# A minibinder against the GreA/GreB C-terminal domain

Target sequence: MNRAFVKEADGDDVVEPLYERQHSDLPNYITPQGLLHLKNRIRDLERSIDVLSKTDTLEKNSQIARAQSDRRYLLERVRRAQPVTPPASPEKIQFGVTAVLEDESGQSYSFTLVGEDETDIDQGKISWATPIGKQLSGRVIGDHIAWSRGDEQIQLEIVDIRS

Starting binder sequence: DISGMRKDIEDIMEEYLRDIKAGPDLPEVERRAGEHLAGFEKVLDKARNQGFFSESELNDFQRKFKHRVARIIEEQERRERRR

The target was a GreA/GreB transcription elongation factor C-terminal domain-containing protein from Pseudomonadota, and the binder was an 83-residue minibinder. One part of the site was a hydrophobic patch formed by target F111, I121, I132 and W147, which met the binder's loop residues I2 and F52. The other was a loop near the target's N-terminus, where E16, Y19 and Q22 faced the binder's third helix.

All structures and binding effects described here came from computation, not from experiment. Each design was made from the best one so far, called the baseline, and compared with it. Substitutions always refer to the binder.

## The loop at the hydrophobic patch

The first design combined F52->W with H67->E and was predicted to bind more weakly. The larger tryptophan kept the phenylalanine's partners and also reached target I126. E67 still lay against target Y19 and formed a salt bridge with the binder's own R66. However, the binder shifted, losing the contact of its M5 with target I121 and the salt bridge of its R71 with target E16, while its R63 came near the like-charged target R21. These changes may explain the loss, but neither substitution could be blamed alone.

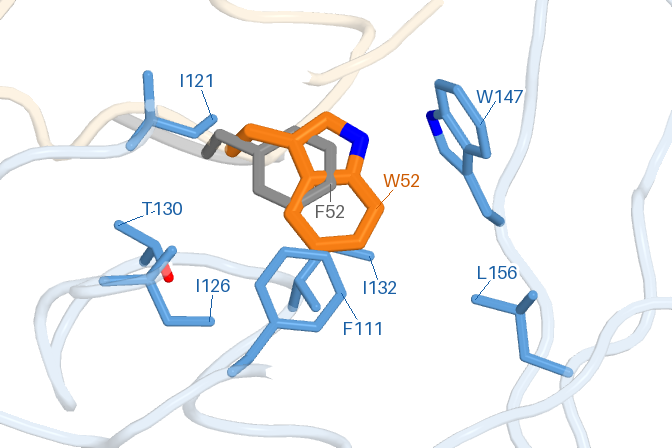
F52->W among target F111, I121, I126, I132 and W147, with the old side chain in gray, the new one in orange and target residues in blue. The close-ups each come from a single predicted structure, whose polar contacts are dashed; a bond that most other predictions lack is treated as absent in the text.

With F53->T, predicted affinity fell sharply. F53 had only grazed target T130 and P131, yet the variant could not be placed reliably on the target. Such light contacts did not explain the result. One possibility is that the ring helped shape the binder loop that presented F52.

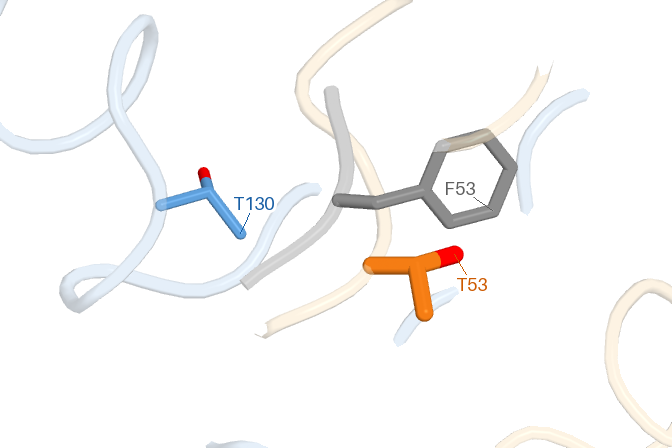
F53->T beside target T130.

F52->Y was predicted to be very harmful. The phenylalanine had nestled among target F111, I121, I132 and W147, whereas tyrosine yielded no trustworthy model of the complex. Tyrosine differs only by a hydroxyl, which is costly to bury without a hydrogen-bond partner, so this patch may have had no way to accommodate it.

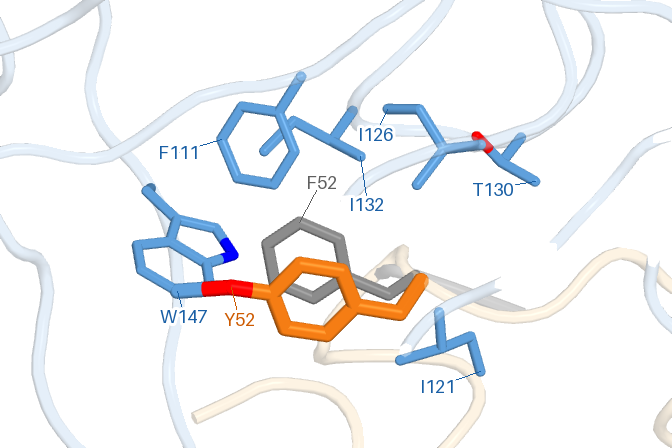
F52->Y with target F111, I121, I132 and W147.

## Helix 3 and the rim of the patch

The design carrying R71->F was predicted to bind more tightly and became the baseline. Arginine had formed a salt bridge with target E16, while phenylalanine lay along target V14, V15, E16 and P17. The binder shifted, its M5 left target I121, and its R68 took over the salt bridge to E16. The ring probably helped by covering nonpolar surface while a neighbor preserved the charge pairing.

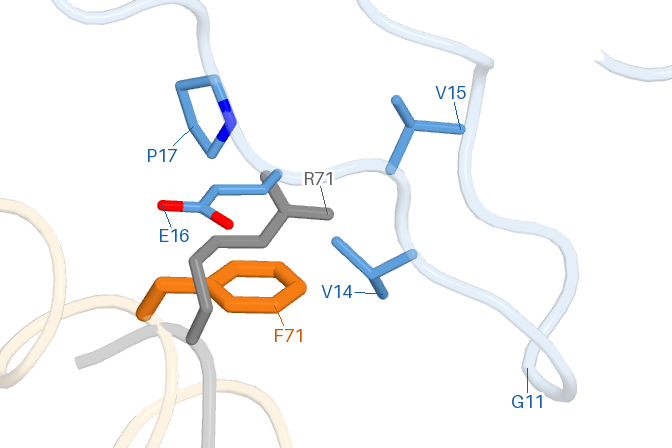
R71->F along target V14, V15, E16 and P17.

N49->D was predicted to be harmless but brought no clear gain, so it was not kept. Both side chains at this helix 2 position merely brushed target S148, which may be why the added charge mattered little. Binder M5 regained its contact with target I121 without evident benefit.

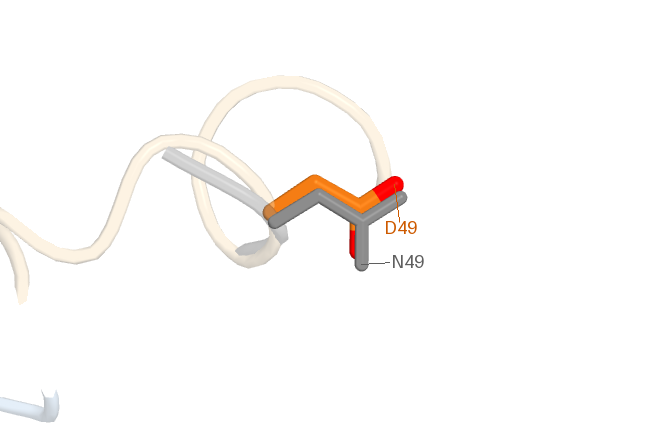
N49->D, with no target residue near enough to be drawn.

Predicted affinity decreased with F71->K. Lysine made no lasting contact with the target, giving up the ring's packing from V14 to P17. Binder D60 also lost its hold on target Y19, and binder H67 its hydrogen bond to the backbone of target P17. A positive charge near target E16 thus seemed less useful here than a broad nonpolar face, since both arginine and lysine ranked below phenylalanine.

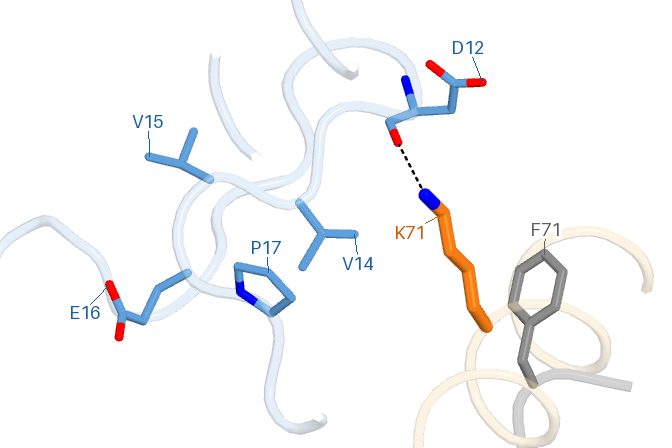
F71->K near target V14, V15, E16 and P17.

## The central loop and the binder's N-terminus

Together, F52->D and F71->G were predicted to make binding far worse. No dependable bound arrangement emerged. Aspartate put a charge where a ring had met the hydrophobic patch, and glycine removed the side chain that had covered target V14 to P17. Glycine also tends to destabilize helices. Either substitution could have been damaging, and this design did not separate them.

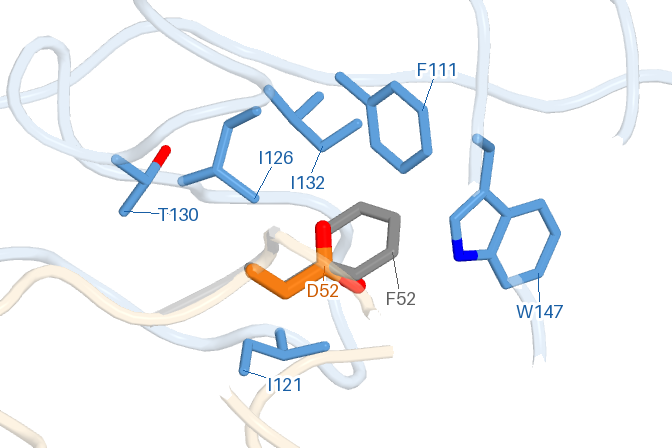
F52->D, with the variant laid onto the earlier design's pose, among target F111, I121, I126, I132 and W147.

F53->I caused a large drop in predicted affinity. In this baseline F53 rested against target I121, but the isoleucine variant had no convincing placement. Isoleucine is hydrophobic, so nonpolar character alone was apparently insufficient. Like threonine, it branches close to the backbone and lacks a ring, suggesting that the loop depended on phenylalanine's shape.

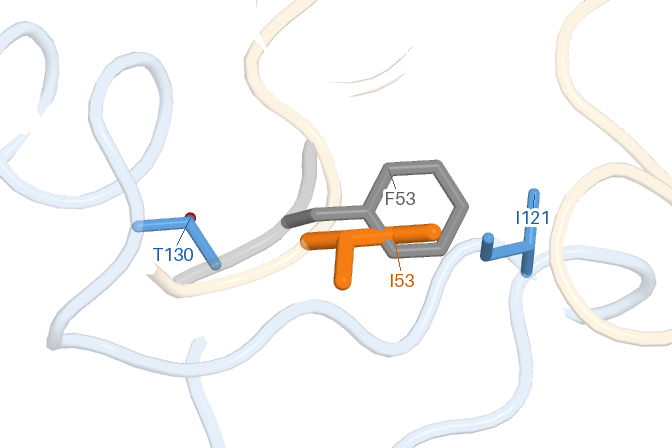
F53->I next to target I121 and T130.

The design with D1->E and I2->D was predicted to bind worse. Position 1 lost only a glancing contact with target R149. I2, however, had packed against target F111, I121 and W147, and its replacement just skimmed target D122, another acid. The lost hydrophobic packing was the likelier cause, although the two substitutions were not tested separately.

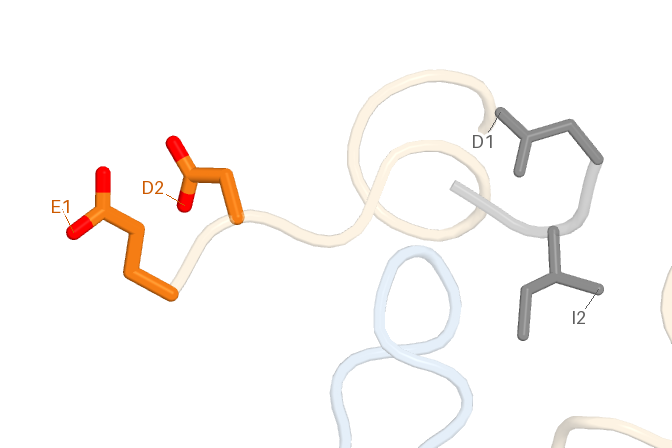
D1->E and I2->D, with the old binder laid onto the new pose and no target residue near enough to be drawn.

## Helix 3 against target Y19 and Q22

K64->M was predicted to be harmful. Both side chains leaned on target Y19, and binder M5 regained target I121, so the contacts offered no explanation. Lysine can pack through its carbon chain while keeping its charged tip in water, and that charge may have suited this acidic stretch of the target.

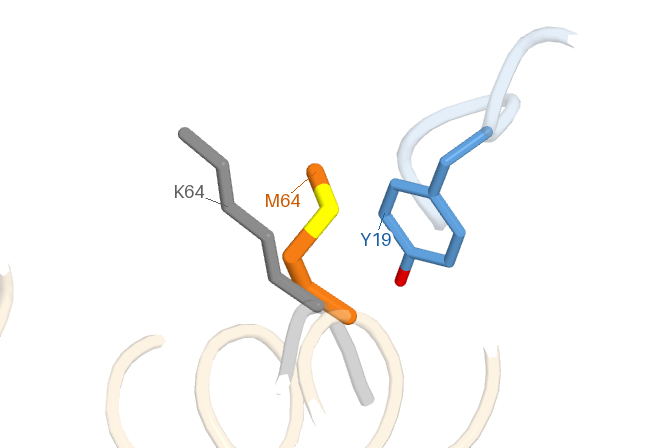
K64->M against target Y19.

Predicted affinity rose with S56->Y, which was carried forward alongside F71. The small serine had scarcely reached target S24 and E116. Tyrosine packed against target Q22 and S24 and formed hydrogen bonds with the Q22 backbone and target Y73. It plausibly bridged a gap, and this polar region offered partners for its hydroxyl.

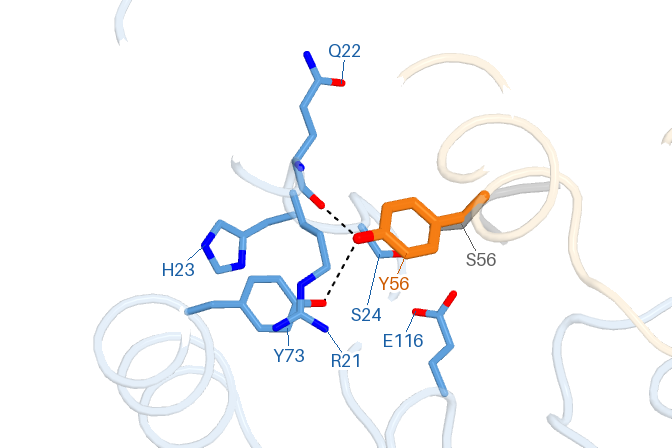
S56->Y with target Q22, H23, S24, Y73 and E116.

The R63->V design was predicted to bind more weakly. Arginine had lain across target Y19 and Q22 and hydrogen-bonded to Q22, whereas valine retained only Y19. A new contact between binder D60 and target R21 apparently did not compensate. The position seemed to benefit from a long side chain with a polar end.

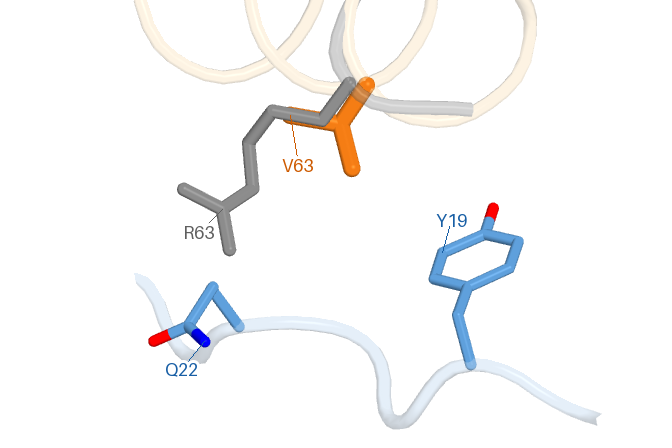
R63->V beside target Y19 and Q22.

## Around the edges of the interface

When S3->K and I12->T were made together, predicted affinity increased, and both entered the baseline. Serine had only brushed target D122, while lysine settled against it, a reasonable match of charges even though no salt bridge was seen. Binder I2 exchanged its contact with target I121 for one with Y109. Position 12, in helix 1, had no persistent target contact before or after. K3 offered the more visible explanation, but an indirect contribution from T12 could not be excluded.

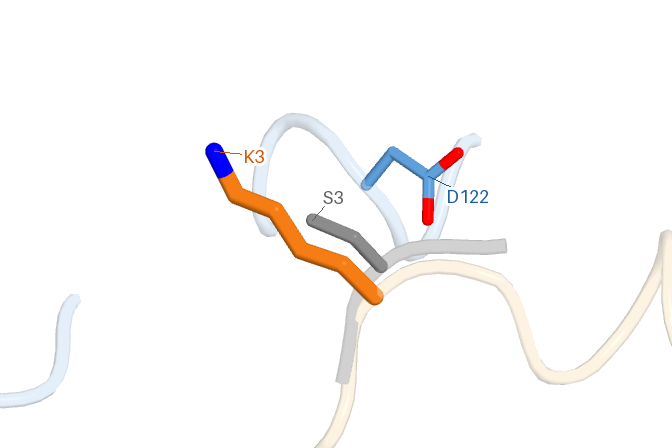
S3->K next to target D122.

Pairing I2->S with F71->H was predicted to be strongly harmful. Serine gave up isoleucine's packing against target Y109, F111 and W147, leaving a faint contact with D122. Histidine stayed on target E16 and P17 but lost V15, and binder R78 parted from target V14. Losing nonpolar contact in both parts of the site probably explained the large effect, though each substitution's share was unknown.

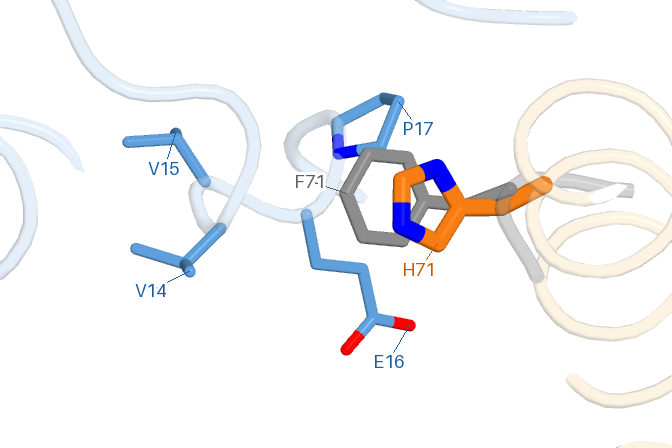
F71->H along target V14, V15, E16 and P17.

With S54->Q, predicted affinity fell. Serine had rested on target A129. Glutamine kept that contact, added packing against target E116 and T130, and hydrogen-bonded to target E116 and S127. Meanwhile, binder Y56 lost its contacts with target Q22 and H23, and binder D60 engaged Q22 instead. The larger side chain may have made its local gains at the expense of a more valuable arrangement nearby.

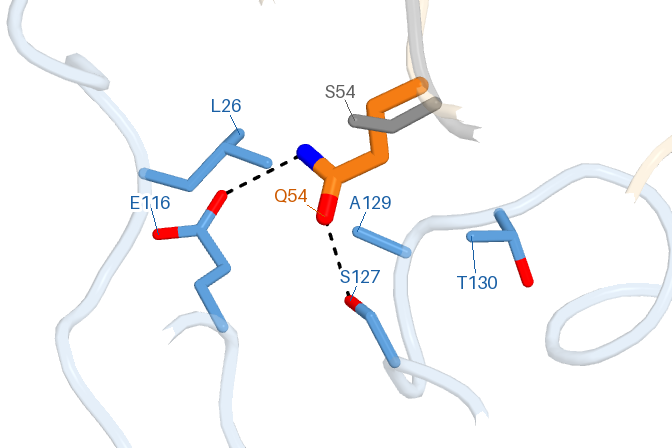
S54->Q among target E116, S127, A129 and T130.

## The whole interface

The best design carried S3->K, I12->T, S56->Y and R71->F. It was predicted to bind far better than the starting design, and its interface was modelled with confidence.

Final binder sequence: DIKGMRKDIEDTMEEYLRDIKAGPDLPEVERRAGEHLAGFEKVLDKARNQGFFSEYELNDFQRKFKHRVAFIIEEQERRERRR

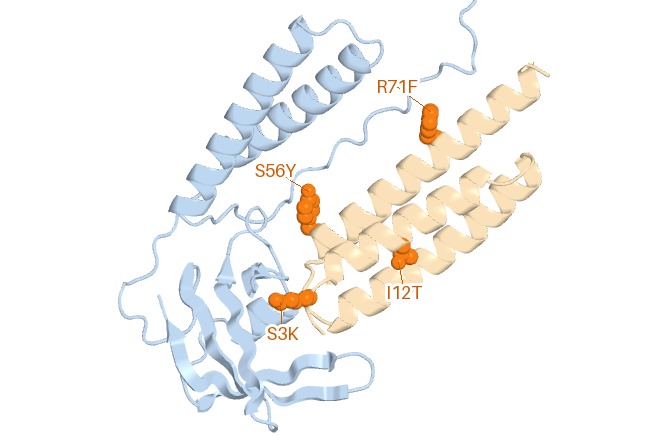
The final complex, with the target in pale blue, the binder in pale orange and side chains that differ from the start as orange spheres.

At the target's hydrophobic patch, the predictions favored phenylalanine at binder positions 52 and 53, where even tyrosine at 52 or isoleucine at 53 was very costly. They also appeared to favor a nonpolar side chain at 2 and lysine at 3 beside target D122, although that evidence came from paired substitutions. Backbone hydrogen bonds from binder G4 to target D122 and from binder G51 to target I132 completed this region.

Along the target's N-terminal loop, the predictions favored a binder helix with tyrosine at 56 for packing and hydrogen bonding, long basic side chains at 63 and 64 against target Y19, and phenylalanine at 71 over target V15 to P17. Binder D60, H67 and R68 supplied polar contacts between them. The changes to avoid were polar or charged replacements for the nonpolar anchors, a short side chain at 63, and extra length at 54 that might disturb binder Y56.